# Fitting a nanobody to a DUF4287 domain-containing protein

A helix spends most of its backbone hydrogen bonds on itself, leaving a partner to grip mainly side chains, some greasy, some polar and some charged. That is the chemical problem at this largely helical site on a DUF4287 domain-containing protein, and the binder facing it is a 126-residue nanobody.

The target sequence is MGLSPKEMETAIINNLPAKTGKSINEWFNVLLKENLASNKEMKACLKEKHQVGHFQAQTIVKMYLEQ

The starting nanobody is QVQLVESGGGLVQAGGSLRLSCAASGRTSNVNPIGWFRQAPGKEREIVGAIAPVRGRTYYADSVRGRVTISRDYAQNTVYLQMNSLKPEDTAVYYCAAMQYASRDGLRDESYYDYWGQGTQVTVSS

Co-folded model of the target and the binder:
């Protein structure tokens, strides 16, 4: 049986420094400075401007908006 | 490394109000979840409440619900615990604590908090 969605989310968060060069807290500060209004805009910013992978961007934005 | 300094404790009469402050410093300390805990003499430390970093979602323990408010000032990087209608049973050392990384599931769990302040004494007299 594979990882639960929550376990996968935790693994993605823990791997962010290795995969993206920034911790989730550092990405939160990036999003705060961009001051974007929507889920789509935030994911696009991470993926296009910062070359963050799809699953990483999805997880970062999800966690950011759930705060 | 996140550093936390509590202030605002003291002696207050029952029914009174008090605001505690938790000043945070360190890299990315503005986005750490912050919890307030308290420990009365002879008792285990217990959560009072917590605030999530970005959107300010809050949690309050049932024993204080309706009497406390946690707020965050991002410009001063300070979290406040406003306590109203204080009772002698609120007498305790109050601690603020921070998680290194945001975790939705750990907000209420003391073991997820990595950094702790020194504590500030609150004494509520009859």
């Amino acid at each position: 049986m594979g990882l639960s969605p929550k376990e996968m989310e935790t693994a993605i968060i823990n791997n962010l420094p290795a995969k993206t060069g920034k911790s989730i807290n550092e990405w939160f500060n990036v999003l705060l400075k961009e001051n974007l209004a929507s889920n789509k805009e935030m994911k696009a910013c991470l993926k296009e401007k910062h070359q963050v992978g799809h699953f990483q961007a999805q997880t970062i934005v999800k966690m950011y908006l759930e705060q | 490394q996140v550093q936390l300094v509590e202030s605002g404790g003291g002696l207050v009469q029952a029914g009174g109000s008090l605001r505690l402050s938790c000043a945070a410093s360190g890299r990315t300390s503005n986005v750490n979840p912050i919890g307030w805990f308290r420990q009365a003499p002879g008792k285990e430390r217990e959560i009072v409440g917590a605030i999530a970093p970005v959107r300010g979602r809050t949690y309050y323990a049932d024993s204080v619900r309706g009497r406390v408010t946690i707020s965050r000032d991002y410009a001063q990087n300070t979290v406040y615990l406003q306590m109203n209608s204080l009772k002698p049973e609120d007498t305790a050392v109050y601690y603020c604590a921070a998680m290194q990384y945001a975790s939705r599931d750990g907000l209420r769990d003391e073991s997820y908090y990595d950094y702790w302040g020194q504590g500030t004494q609150v004494t509520v007299s009859s």

Residues are numbered sequentially along each chain, not by an antibody scheme. Every structure and every effect on binding here comes from computation, not experiment. Each round mutates the incumbent, the best design so far, and is judged against it. The first incumbent is the starting nanobody, which has no reliable modelled position on the target.

1. What is the expected binding outcome of threonine in place of Ala52 and isoleucine in place of Val54, both in CDR2? Probably much improved binding. A definite complex emerges: Thr52 rests against the target's last residue, Gln67, and hydrogen-bonds to its backbone, while Ile54 meets the target's Phe28, Tyr64 and Gln67. A small polar group beside a hydrocarbon plausibly suits this mixed surface, though their contributions cannot be separated. This variant becomes the incumbent.

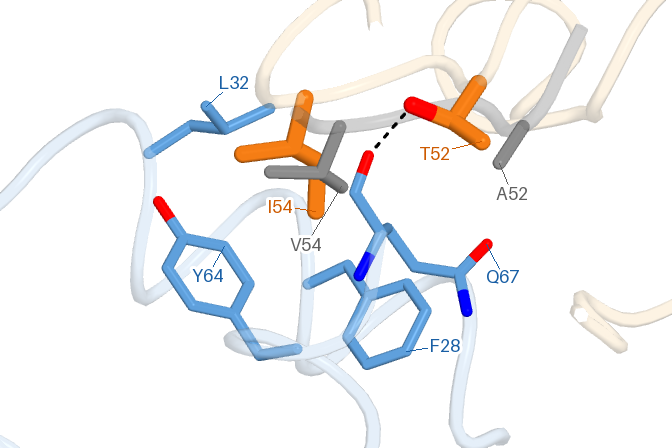
Thr52 and Ile54 replace alanine and valine near the target's Phe28, Tyr64 and Gln67, with old side chains gray, new ones orange and target residues blue. Only one of the repeated predictions is pictured each time, with dashes for its possible hydrogen bonds; the description keeps to bonds found in a majority of the models.

2. What do valine in place of Ile54 and, in CDR3, serine in place of Asp105 do to the interaction? They are predicted to loosen it sharply, and the nanobody can no longer be placed reliably. Valine has less reach toward the target's aromatic rings, and serine cannot keep Asp105's salt bridge with the target's Lys6. Either change could matter, and the incumbent stays.

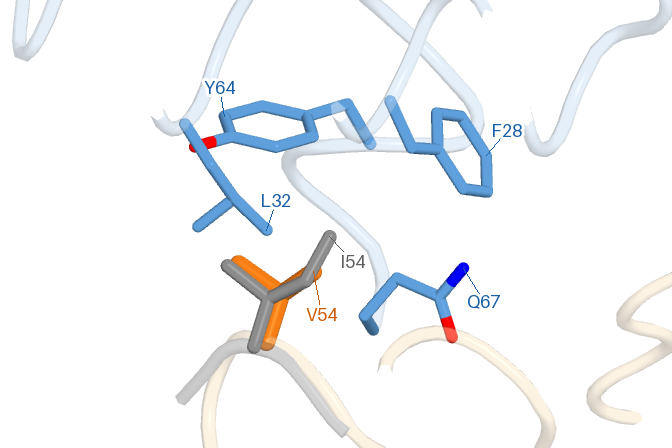
Valine replaces Ile54 near the target's Phe28, Tyr64 and Gln67.

3. Are leucine in place of Thr28, in CDR1, and lysine in place of Ile54 enhancing, neutral or detrimental? Strongly detrimental, by prediction. In the incumbent, Thr28 lies against the target's Asn25 and Glu26; the variant has no dependable binding mode. Putting hydrocarbon against polar residues and a charge against aromatic ones may mismatch both patches.

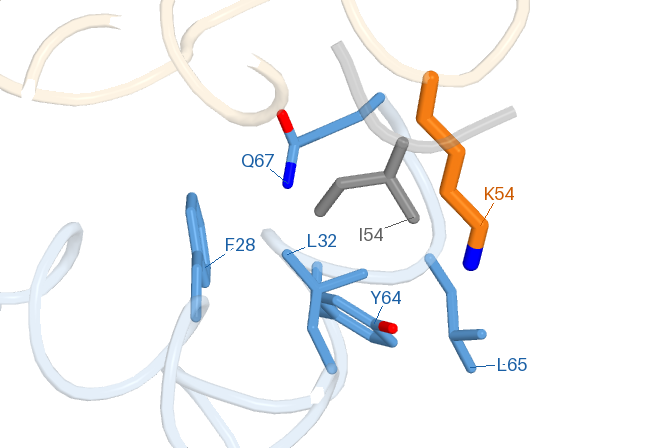
Lysine replaces Ile54 near the target's Phe28, Leu32 and Tyr64.

4. Do aspartate in place of Ser103 and serine in place of Asp105 improve binding? No, the prediction is roughly neutral. Ser103 has no consistent contact, but Asp103 takes over the salt bridge to the target's Lys6, which Ser105 only grazes. The negative charge apparently serves from either CDR3 position. With nothing gained, the incumbent remains.

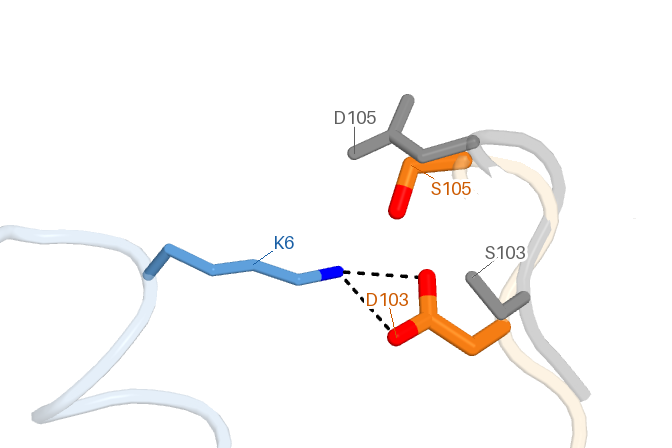
Aspartate replaces Ser103 and serine replaces Asp105 beside the target's Lys6.

5. In which direction do asparagine in place of Arg55, in CDR2, and threonine in place of Gln100, in CDR3, push binding? Upward, in the model. Asn55 keeps arginine's hydrogen bonds to the backbone of the target's Leu65 and Gln67, though it no longer leans on Leu65. Position 100 keeps its backbone bond to the target's Asn25.

The clearer change is next door: the nanobody's Tyr101 leaves Asn25 and gains contact with the target's Ile13, Phe28 and Met63, while Ala102 stops pressing against Gln67. Better burial of the tyrosine ring may explain the gain. Both mutations carry forward.

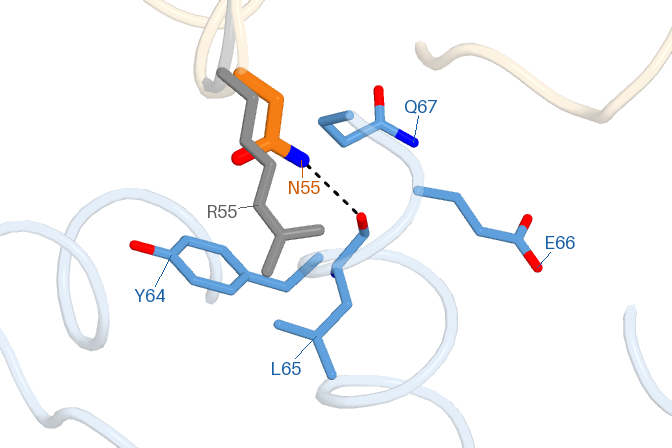
Asparagine replaces Arg55 beside the target's Leu65 and Gln67.

6. Is the variant with leucine in place of both Thr52 and Ile54 predicted to bind more strongly? No, it appears to bind far more weakly, with no trustworthy placement. Leucine lacks the hydroxyl that lets Thr52 bond to the target's Gln67. It also branches farther from the backbone than isoleucine, which may spoil the fit against the target's Tyr64.

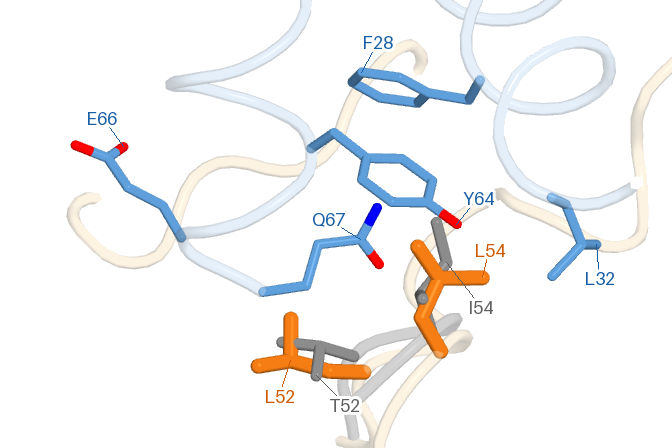
Leucines replace Thr52 and Ile54 near the target's Tyr64 and Gln67.

7. What outcome is expected from valine in place of Pro53, in CDR2, and alanine in place of Tyr101? Probably greatly diminished binding. Pro53 touches the target's Gln67 and Tyr101 nestles among its Ile13, Ile24, Phe28 and Met63, but neither replacement holds a lasting contact.

The nanobody shifts, and CDR1 trades its old contacts through Thr28 and Asn30 for hydrogen bonds to the target's Ser23, Asn25 and Glu26. These seem a poor substitute for a buried ring and a rigid proline.

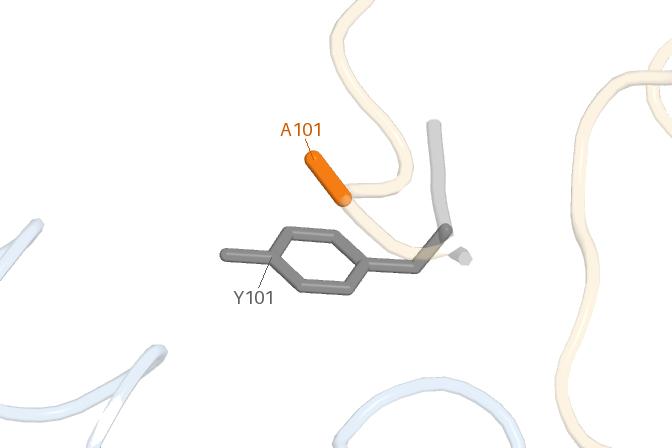
Alanine replaces Tyr101, with the old binder laid onto the new pose and no target residue close enough to draw.

8. What does tyrosine in place of both Thr52 and Ser103 do to the interaction? It is expected to loosen it severely, leaving the complex ill-defined. Thr52 sits directly against the target's Gln67, and Ser103 just brushes its Lys6. Tyrosine keeps a hydroxyl but carries it on a large ring, for which either spot may lack room.

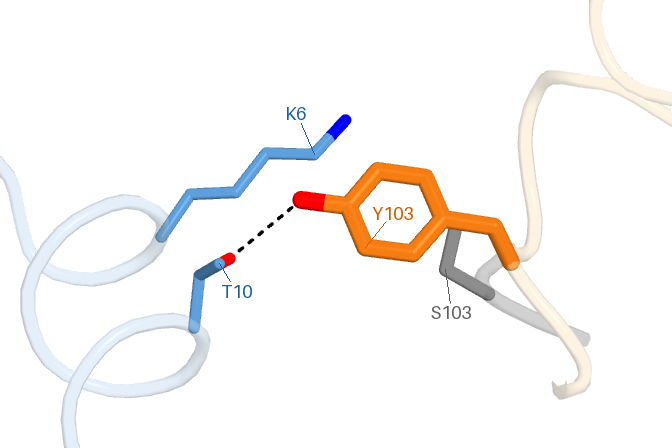
Tyrosine replaces Ser103 near the target's Lys6 and Thr10.

9. Do serine in place of Ile54 and lysine in place of Ala102, in CDR3, count as enhancing, neutral or detrimental? Heavily detrimental, in the computation, and no convincing complex forms. Serine offers little hydrocarbon to the target's Tyr64. Ala102 bonds through its backbone to the target's Gln67, and a lysine here might be repelled by the target's nearby Lys6.

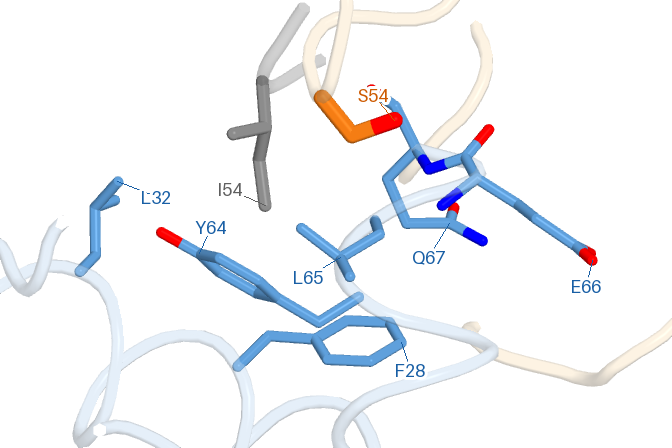
Serine replaces Ile54 near the target's Phe28, Tyr64 and Gln67, with the variant laid onto the earlier design's pose.

10. Do leucine in place of Ala102 and glycine in place of Arg104 improve binding? Yes, by prediction. Leu102 keeps the backbone bond to the target's Gln67. Arg104 has no regular partner and Gly104 merely skims the target's Lys6, but the neighbouring Ser103 now hydrogen-bonds to that lysine. Shedding a bulky positive charge may let CDR3 approach, although leucine's share is unknown. This is the new incumbent.

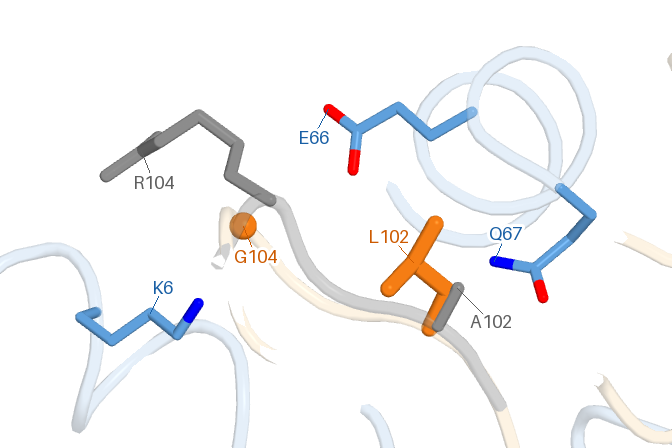
Leucine replaces Ala102 and glycine replaces Arg104 near the target's Lys6, Glu66 and Gln67.

11. Which way do alanine in place of Thr52 and serine in place of Leu102 push binding? Steeply downward, in the model. Ser102 retains the backbone bond to the target's Gln67, but Ala52 scarcely reaches that residue, which Thr52 rests against.

The rest of CDR2 slips too: Pro53 loses its contact with Gln67, Ile54 loses its backbone bond there, and Asn55 swaps a bond to the target's Leu65 for one to Gln67. Smaller side chains may leave the target's chain end poorly supported.

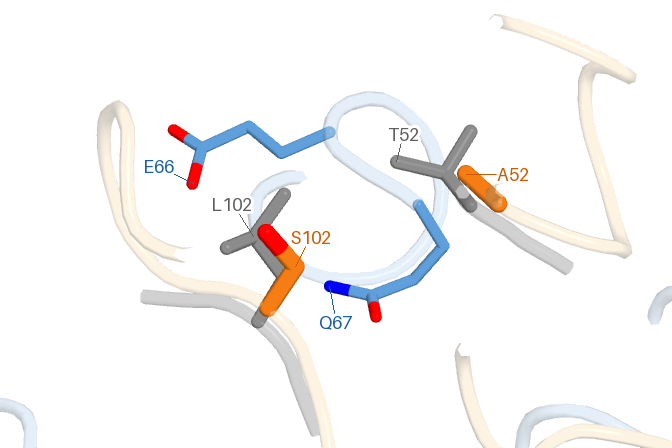
Alanine replaces Thr52 and serine replaces Leu102 near the target's Glu66 and Gln67.

12. Is the variant with asparagine in place of Pro53 and threonine in place of Ile54 predicted to bind more strongly? No, it appears far weaker, and its position is uncertain. The incumbent's pair covers the target's Leu32, Tyr64 and Gln67. Two polar replacements probably suit that largely greasy surface poorly, and the loop also loses proline's stiffness.

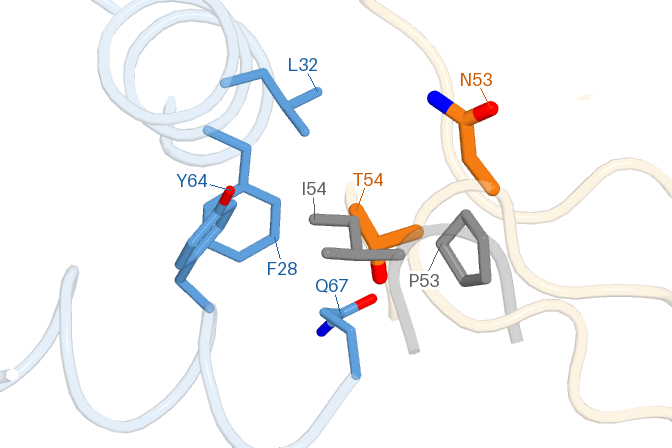
Asparagine replaces Pro53 and threonine replaces Ile54 near the target's Leu32, Tyr64 and Gln67.

13. What is the expected outcome of valine in place of Ile54 and arginine in place of Gly104? Probably much weaker binding. Val54 keeps the target's Tyr64 and Gln67 but falls short of Leu32. Arg104, like glycine, only grazes the target's Lys6, yet Ser103's bond to that lysine disappears, which would fit repulsion between positive charges. Thr52 also loses touch with Gln67, while Asn55 gains a bond to it.

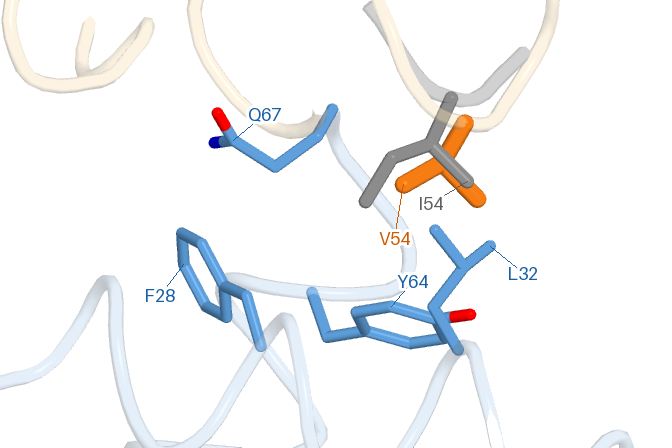
Valine replaces Ile54 near the target's Leu32, Tyr64 and Gln67.

14. What do tyrosine in place of Arg27, in CDR1, and aspartate in place of Tyr101 do to the interaction? They are computed to loosen it drastically, and no credible docking remains. Tyrosine cannot reproduce Arg27's salt bridge with the target's Glu26. Aspartate brings a charge to the hydrophobic cluster that holds Tyr101, where giving up its water would likely be costly.

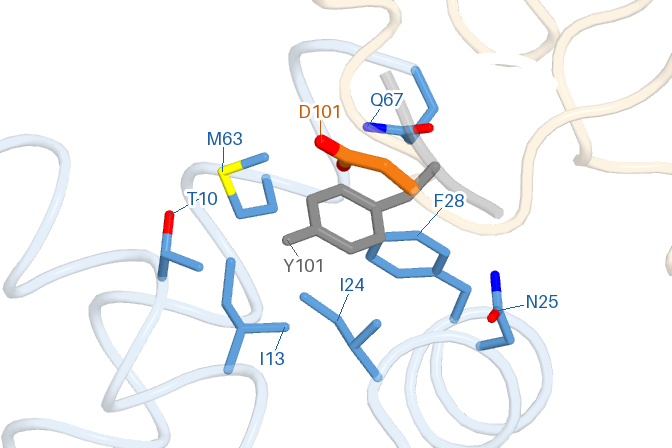
Aspartate replaces Tyr101 near the target's Ile13, Ile24, Phe28 and Met63, with the variant laid onto the earlier design's pose.

15. Are histidine in place of Pro53 and isoleucine in place of Gly104 enhancing, neutral or detrimental? Severely detrimental, by prediction, with no settled arrangement of the two proteins. Pro53 lies against the target's Gln67 and Gly104 passes by its Lys6. Both replacements add bulk and change the backbone's preferred angles, so either loop may lose its shape.

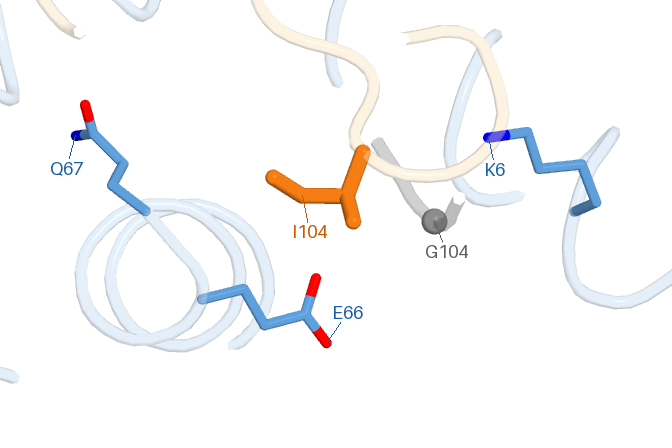
Isoleucine replaces Gly104 near the target's Lys6, Glu66 and Gln67.

16. Do valine in place of Ile54 and glutamine in place of Thr100 improve binding? No, the modelled effect is about neutral, and the incumbent stays. Val54 again gives up the target's Leu32 while keeping Tyr64 and Gln67, and Gln100 preserves the backbone bond to the target's Asn25. Valine can thus be tolerated, which suggests that its partner mutations contributed to the losses in rounds 2 and 13.

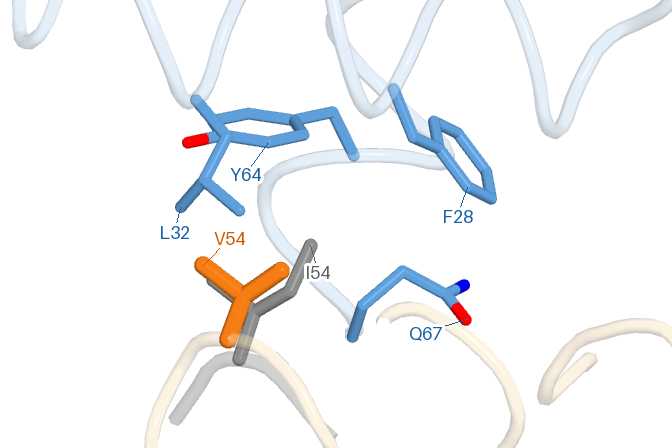
Valine replaces Ile54 beside the target's Phe28, Leu32, Tyr64 and Gln67.

17. In which direction do serine in place of Pro53 and glutamate in place of Leu102 push binding? Far downward, says the prediction, and the nanobody finds no clear seat. Both original residues contact the target's Gln67, proline by packing and leucine through its backbone. Serine may relax CDR2 too much, while glutamate could be repelled by the target's Glu66.

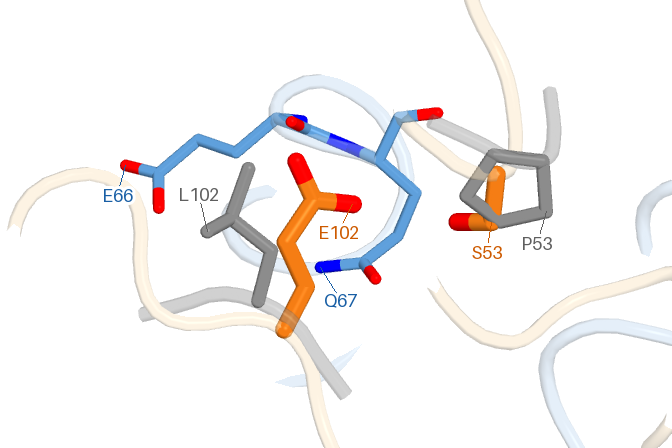
Serine replaces Pro53 and glutamate replaces Leu102 near the target's Glu66 and Gln67, with the variant laid onto the earlier design's pose.

18. Is the variant with leucine in place of Val31, in CDR1, and threonine in place of Leu102 predicted to bind more strongly? No, it appears to bind much more weakly. Leu31 keeps valine's contact with the target's Phe28 but trades Asn25 for Asn29, and the nanobody's Asn30 loses its hydrogen bond to that same Asn29. Thr102 keeps the backbone bond to the target's Gln67. Crowding in CDR1 is possible, but these modest changes do not fully explain so large a drop.

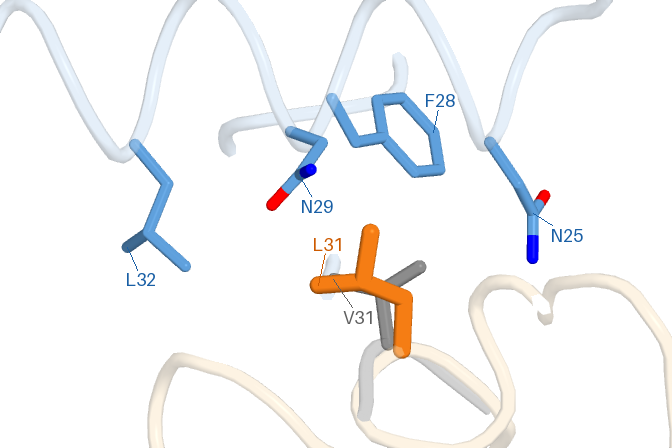
Leucine replaces Val31 near the target's Asn25, Phe28 and Asn29.

The best design overall comes from round 10 and carries Thr52, Ile54, Asn55, Thr100, Leu102 and Gly104. It has a confidently modelled interface and is predicted to bind far better than the starting nanobody.

Its sequence is QVQLVESGGGLVQAGGSLRLSCAASGRTSNVNPIGWFRQAPGKEREIVGAITPINGRTYYADSVRGRVTISRDYAQNTVYLQMNSLKPEDTAVYYCAAMTYLSGDGLRDESYYDYWGQGTQVTVSS

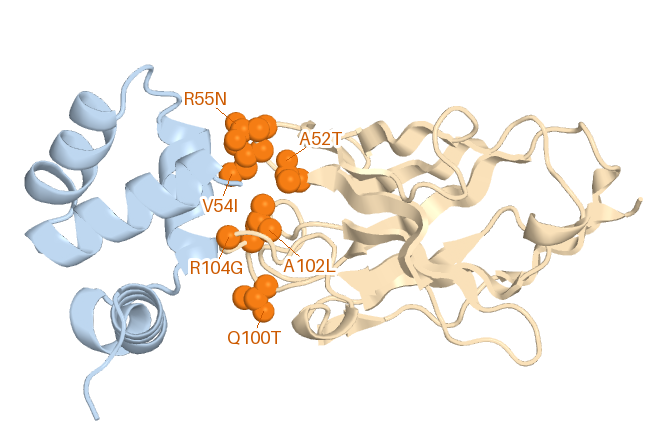
The whole final complex, with the target pale blue, the nanobody pale orange and side chains that differ from the start as orange spheres.

So what does this target want? Since mutations come in pairs, individual preferences remain inferences. The predictions favor an aromatic ring at nanobody position 101, set among the target's Ile13, Ile24, Phe28 and Met63, and a beta-branched hydrocarbon at 54 against its Tyr64: isoleucine, or in some settings valine. Around the target's Gln67, they favor compact threonine at 52, rigid proline at 53, asparagine at 55 for hydrogen bonding, and leucine at 102, whose backbone makes the contact.

At the edges, the favored design pairs Arg27 with the target's Glu26, uses Thr28, Asn30 and Val31 along the same helix, and reaches Asn25 through the backbone of position 100. The target's Lys6 suits a hydroxyl or carboxylate partner at 103, with glycine beside it at 104. The predictions argue against polar or charged side chains at 54 and 102, a small or charged one at 101, bulk at 52 or 104, and giving up Pro53.